# Substitutions in a helical minibinder against a TfoX-like protein

The target, a TfoX-like protein from Roseobacteraceae or possibly one domain of it: MALGDSDIAFALELFEPLGDLTTRRMFGGMAIYHQGVIFALLRSDATLLLKAEGDFRARLEADGWDRWTHTRKNGTETSMPYYIIPSEVLDDPESASDLARASLDSR

The starting 68-residue minibinder: QEEEEEEEDLTIREAREGLELLRDFKEFWQDIIEDGGKPSKDDVRMYKQMQKEFKSYRKALKKLLKAQ

This is the structural model for those sequences.
Amino acid sequence: MALGDSDIAFALELFEPLGDLTTRRMFGGMAIYHQGVIFALLRSDATLLLKAEGDFRARLEADGWDRWTHTRKNGTETSMPYYIIPSEVLDDPESASDLARASLDSR
Amino acid sequence: QEEEEEEEDLTIREAREGLELLRDFKEFWQDIIEDGGKPSKDDVRMYKQMQKEFKSYRKALKKLLKAQ
């Protein structure tokens, strides 16, 4: 049903080097803020996503990250400006935090 | 912690960020509902919840701006 304490703790620990983190529960998931700016989402299924727009978005797509999308029956897509964080990044807090800073800087 | 129950303690920045996110969520879920023609109960519930939370954040921001 809702996110567990361990899922939330993992995300906060991952981004701890940024400091000044806050969270707000939304739609069964959680928005993660740094200094009042949302840079990441934790979905109800515990998937962690990074916000990316503009040139940063293009970087992530070039690196093969998957955007949160819905493919309509006619084949077209609708999407959120959020990208699924790959497992190798989840295993590397320094990399994850550097990418979170890049997300925040691209705003 | 129950950060979710502190919506009335939002800063203007937090409220603006939340509204942008909630707007994107609402539009995204609306596309999912309209694509199927016969949306699931879970999808309808999620869409209604997103609309409710969007209205809540909009009210919070409006209140914060008036207090400024």

The site ran from the target's Arg24, across a hydrophobic patch around Met26, Phe27, Ile38 and Met80, to a polar edge at His70, Arg72 and Lys73. The binder laid its first helix along this surface, with its N-terminal loop near Arg24 and its second helix beside Met26 and Phe27.

All structures and effects on binding here were computed, and none was measured. Each trial was compared with the parent, meaning the best design up to that point. Substitutions always refer to the binder.

## Polar contacts and the ends of the first helix

Trial 1 combined glycine 18 to tryptophan, aspartate 35 to leucine and glutamate 53 to methionine, and ranked far worse. The binder could no longer be placed reliably. Gly18 had sat close to the target's Met26, Tyr33 and Ile38, where tryptophan may not have fitted. Asp35 had hydrogen-bonded to the target's His70 and Lys73 backbone, and Glu53 to its Phe27 backbone, bonds that hydrophobic side chains cannot make. Any of the three could have been responsible.

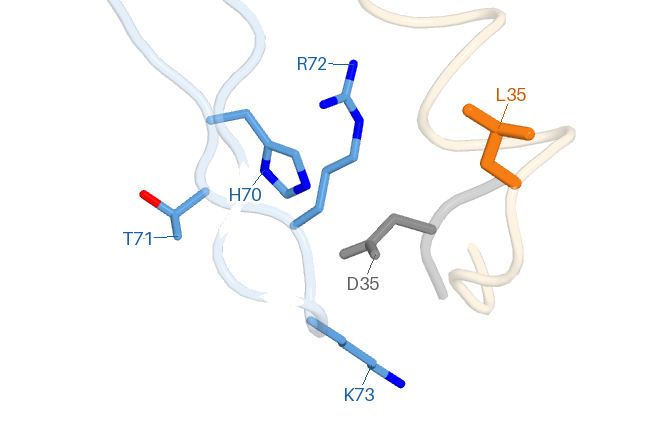
Aspartate 35 to leucine, overlaid on the parent's pose near target His70, Arg72 and Lys73, with the old side chain gray, the new one orange and target residues blue. Throughout, dashed lines are the polar contacts of just the one model drawn; the text counts only contacts that most of the models share.

In trial 2, glutamate 14 to asparagine with aspartate 31 to asparagine lowered predicted affinity. Glu14 had formed a salt bridge with the target's Arg24, and Asp31 another with its Arg72. Asn14 hydrogen-bonded to target Tyr33 instead, while Asn31 bonded to target Arg72 and Thr78. Neutral amides were probably a poor exchange for charge pairing, though the two effects were not separated.

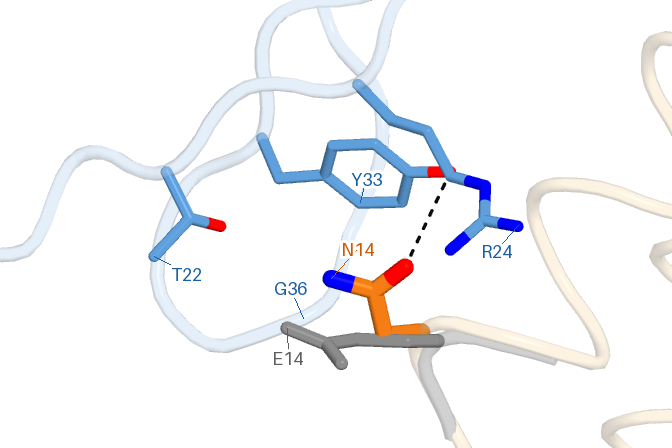
Glutamate 14 to asparagine, with target Thr22, Arg24, Tyr33 and Gly36.

Trial 3 changed isoleucine 32 to valine and ranked worse. Both side chains rested against the target's His70, so the contact itself survived. Valine, one carbon smaller, may have covered the ring less well.

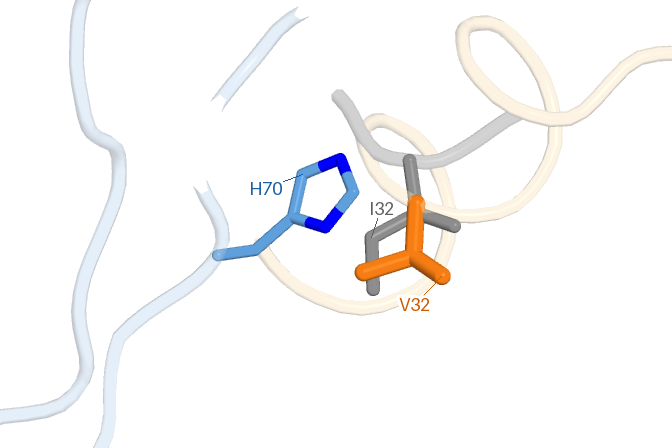
Isoleucine 32 to valine, beside target His70.

Trial 4 brought together glutamate 3 to serine, glutamate 17 to phenylalanine and isoleucine 32 to asparagine, and predicted affinity fell. Phe17 still lay against the target's Val37 and Ile38, but lacked the glutamate's hydrogen bond to the Ile38 backbone and salt bridge to Arg107. Asn32 gained a hydrogen bond to target His70 while the binder's Asp35 lost its own. Position 3 had hardly reached the target, so the other two substitutions seemed likelier causes.

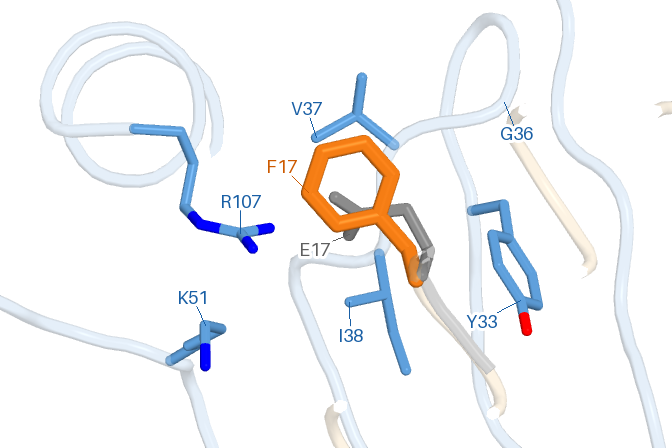
Glutamate 17 to phenylalanine, with target Val37, Ile38, Lys51 and Arg107.

With glutamate 3 to aspartate, leucine 10 to serine and methionine 46 to alanine, trial 5 ranked far worse. No dependable binding arrangement emerged. Leu10 had leaned on the target's Arg24, and Met46, in the second helix, on its Phe27. Shrinking both plausibly removed support at two separate places, but neither was tested alone.

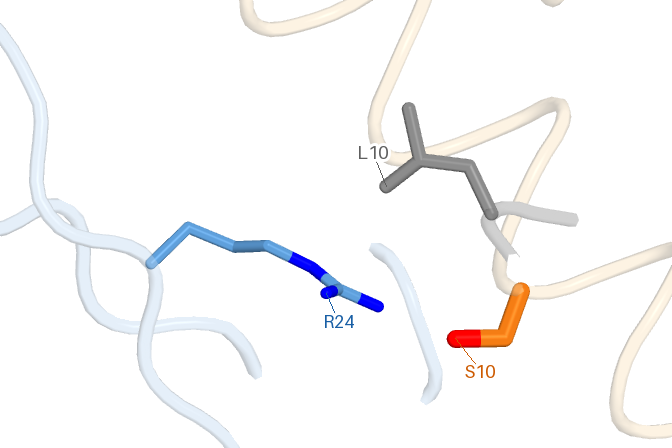
Leucine 10 to serine, overlaid on the parent's pose beside target Arg24.

Trial 6 introduced glutamate 6 to asparagine, arginine 13 to leucine and glycine 37 to glutamine, and predicted affinity rose. Asn6 kept a backbone hydrogen bond to the target's Arg24. Leu13 gave up the arginine's bond to the target's Gln35 backbone but stayed against its Gly36. Gln37, in the loop after the first helix, reached target His70, which glycine had not steadily touched. That added contact may have helped, although the credit belonged to the set. All three were carried forward.

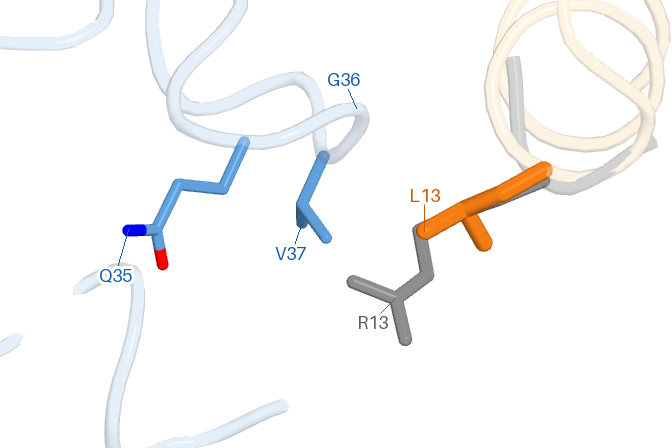
Arginine 13 to leucine, with target Gln35, Gly36 and Val37.

## The hydrophobic patch and its borders

Leucine 21 to alanine, in trial 7, sharply lowered predicted affinity. From the middle of the first helix, leucine had contacted the target's Met26, Phe27, Ile38, Leu41 and Tyr82. Alanine reached only Met26, probably leaving a hollow in the center of the interface.

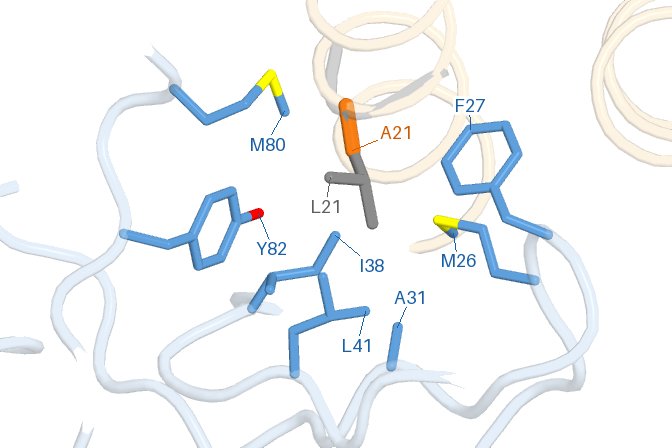
Leucine 21 to alanine, among target Met26, Phe27, Ile38, Leu41 and Tyr82.

Trial 8 changed isoleucine 32 to methionine and ranked better, becoming the new parent. The target partner remained His70, and a nearby backbone hydrogen bond to target Lys73 was actually lost, so the contacts did not explain the gain. A longer, unbranched side chain may fit the ring more comfortably than isoleucine or valine, and methionine also suits a helix better.

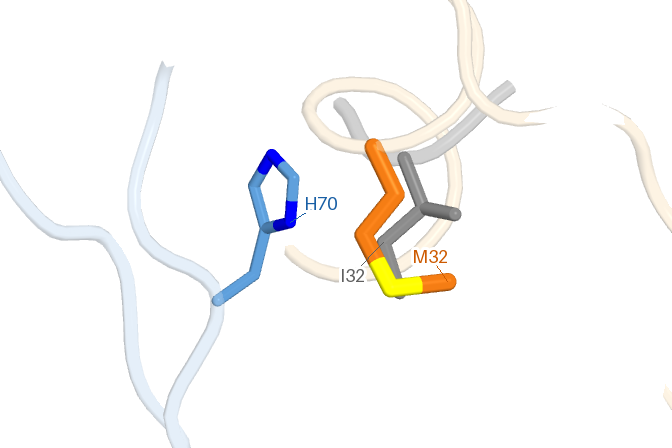
Isoleucine 32 to methionine, beside target His70.

Predicted affinity fell steeply in trial 9, with phenylalanine 25 to glutamate. The glutamate still touched the target's Phe27, Trp68 and Met80, as the ring had. The likely problem was chemical: a carboxylate among nonpolar groups loses contact with water and gains no countercharge in return.

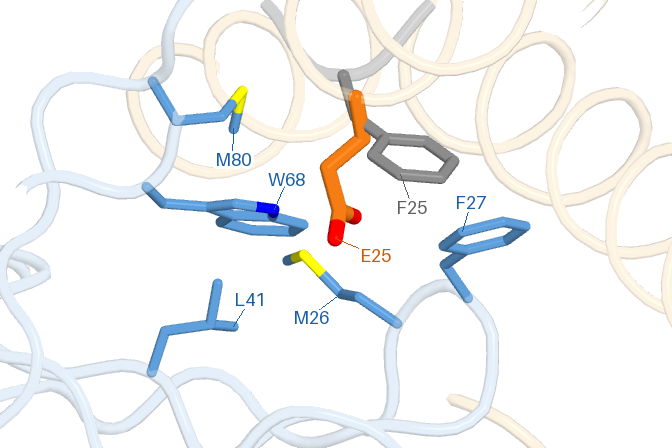
Phenylalanine 25 to glutamate, with target Phe27, Trp68 and Met80.

Trial 10, glutamate 17 to isoleucine, ranked far worse. The complex became too uncertain to read new contacts from. Isoleucine could reproduce neither the hydrogen bond to the target's Ile38 backbone nor the salt bridge to its Arg107. Together with the phenylalanine in trial 4, this suggested that the position needed its carboxylate despite having hydrophobic neighbors.

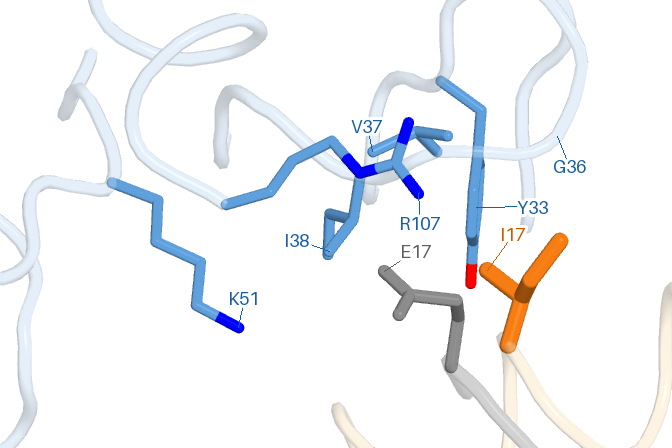
Glutamate 17 to isoleucine, with target Val37, Ile38, Lys51 and Arg107.

Methionine 32 to aspartate gave much lower predicted affinity in trial 11. Again the binder found no convincing placement. A short, charged side chain probably could not cover the target's His70 as methionine had, and it added negative charge close to the binder's own Asp31 and Asp35.

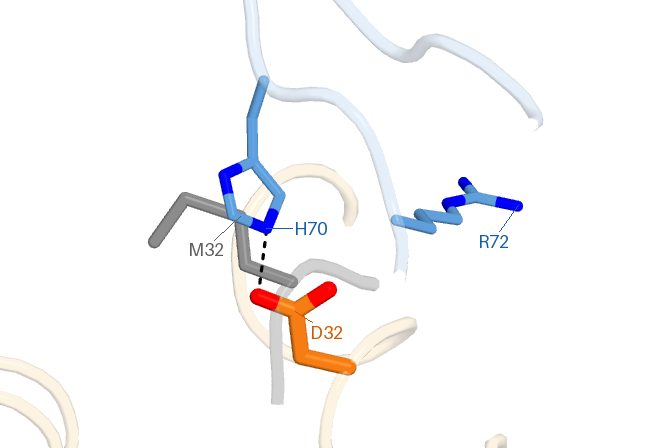
Methionine 32 to aspartate, near target His70 and Arg72.

Trial 12 paired phenylalanine 25 to tryptophan with phenylalanine 28 to leucine and ranked far worse. Trp25 kept the old contacts and extended to the target's Met26 and Leu41. Leu28 retained target Trp68, Thr78 and Met80 but no longer reached Thr69, His70 or Ser79. The binder's Leu21 also lost touch with target Phe27. Crowding at 25, reduced coverage at 28, or both could have caused the drop.

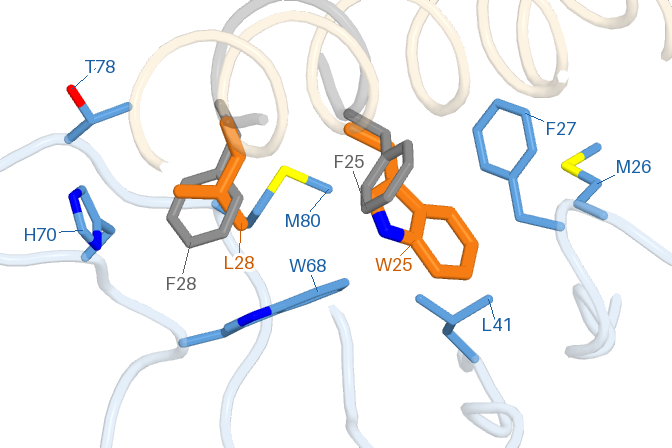
Phenylalanine 25 to tryptophan and phenylalanine 28 to leucine, with target Phe27, Trp68, His70, Thr78 and Met80.

## Around the target's Arg24, Met26 and His70

In trial 13, aspartate 9 to glycine with tyrosine 57 to phenylalanine raised predicted affinity, and both were kept. Gly9 gave up a salt bridge to the target's Arg24, but the surrounding loop gained contacts: Glu8 made a backbone hydrogen bond to that arginine, and Asn6 settled against target Arg25. In the second helix, Phe57 touched target Arg24 as well as Met26. Glycine's flexibility may have let the loop lie closer, or losing the hydroxyl may have improved the ring's fit.

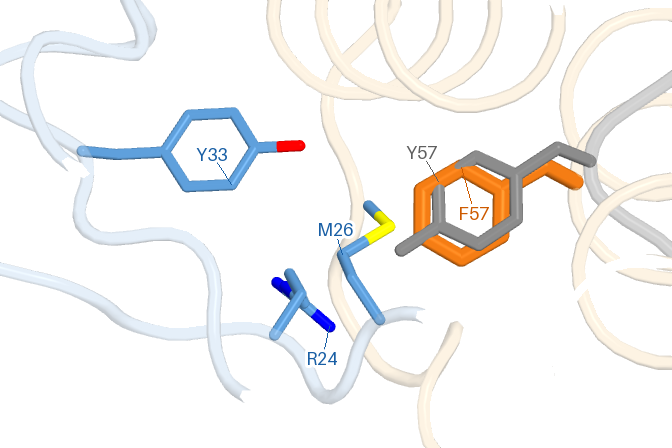
Tyrosine 57 to phenylalanine, with target Arg24, Met26 and Tyr33.

Trial 14 combined lysine 26 to arginine with methionine 32 to isoleucine, and predicted affinity was far lower. Neither residue at 26 made lasting contact with the target, and Ile32 still met its His70. Farther away, Glu14 lost its salt bridge to target Arg24, and Asn6 its packing against that strand. The direction agreed with trial 8, but the local contacts did not account for the size, and the new arginine may have contributed.

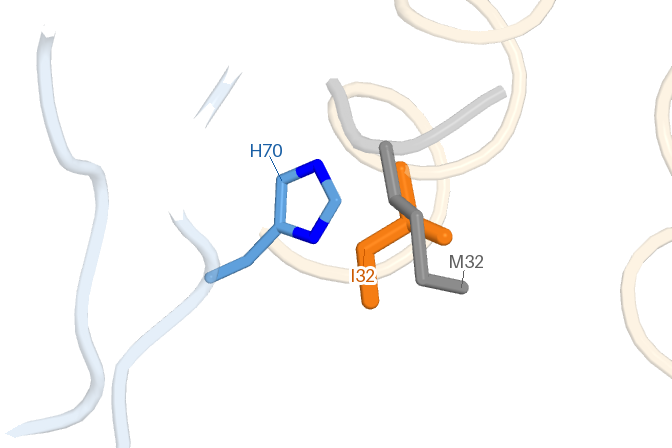
Methionine 32 to isoleucine, beside target His70.

Glutamate 7 to leucine, leucine 22 to alanine and aspartate 31 to serine made up trial 15, which ranked far worse. Position 7 only grazed the target's Arg24 either way. Ala22 kept target Phe27 but lost Met26, and Ser31 stayed against target Thr78 without the salt bridge to Arg72. Several N-terminal loop contacts also disappeared, so the cost could have been shared.

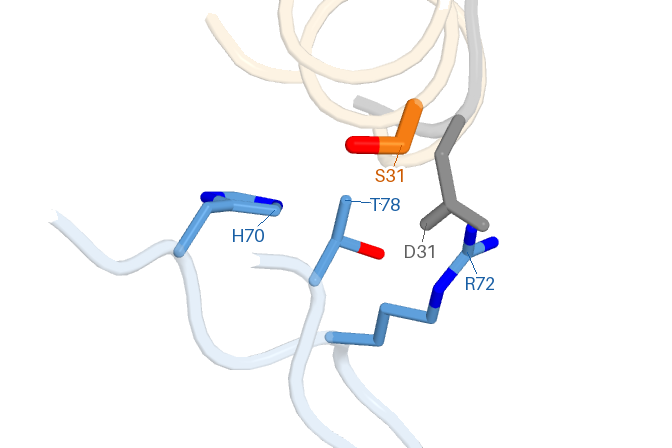
Aspartate 31 to serine, with target His70, Arg72 and Thr78.

Trial 16 joined glycine 18 to alanine with leucine 22 to alanine, and predicted affinity dropped heavily. Ala18 now pressed against the target's Met26, while Ala22 again lost it, and Asn6 lost its hydrogen bonds to target Arg24 and Arg25. The same truncation at 22 in two poorly ranked designs cast suspicion on it, although even a methyl group at 18 may have been too much.

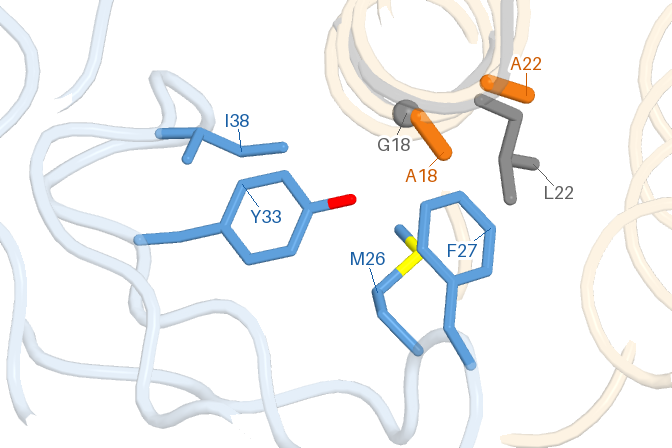
Glycine 18 to alanine and leucine 22 to alanine, with target Met26, Phe27, Tyr33 and Ile38.

## The interface as a whole

The best design came from trial 13 and carried Asn6, Gly9, Leu13, Met32, Gln37 and Phe57. It ranked far better than the start, with a confidently predicted interface.

Its sequence: QEEEENEEGLTILEAREGLELLRDFKEFWQDMIEDGQKPSKDDVRMYKQMQKEFKSFRKALKKLLKAQ

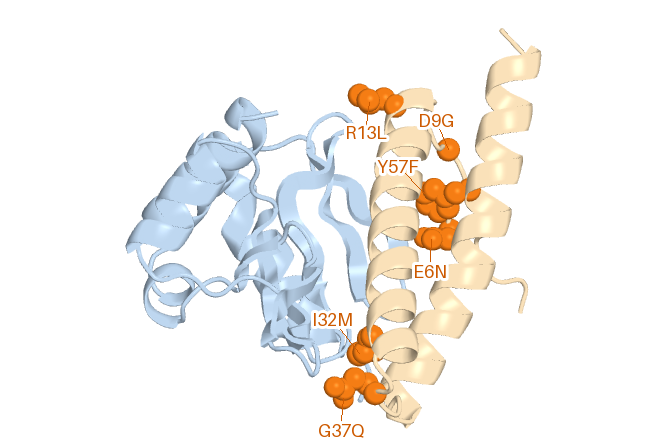
The final complex, with the target pale blue, the binder pale orange and side chains that differ from the start as orange spheres.

The predictions favored a helix with a well-filled hydrophobic center. The binder's Leu21 and Phe25 covered the patch around the target's Met26, Phe27 and Met80, and neither truncating the first nor charging the second was tolerated. Grouped substitutions gave weaker support for keeping Leu22, Phe28 and Met46, and for leaving glycine at 18.

Around that center, the predictions favored acidic side chains facing the target's arginines: most clearly Glu17 at Arg107, and more tentatively Glu14 at Arg24 and Asp31 at Arg72. Against target His70, methionine was the preferred residue at 32, with Asp35 and Gln37 alongside. The main things to avoid were cavities or buried charge in the patch, hydrophobic replacements for Glu17, and short or charged side chains at 32.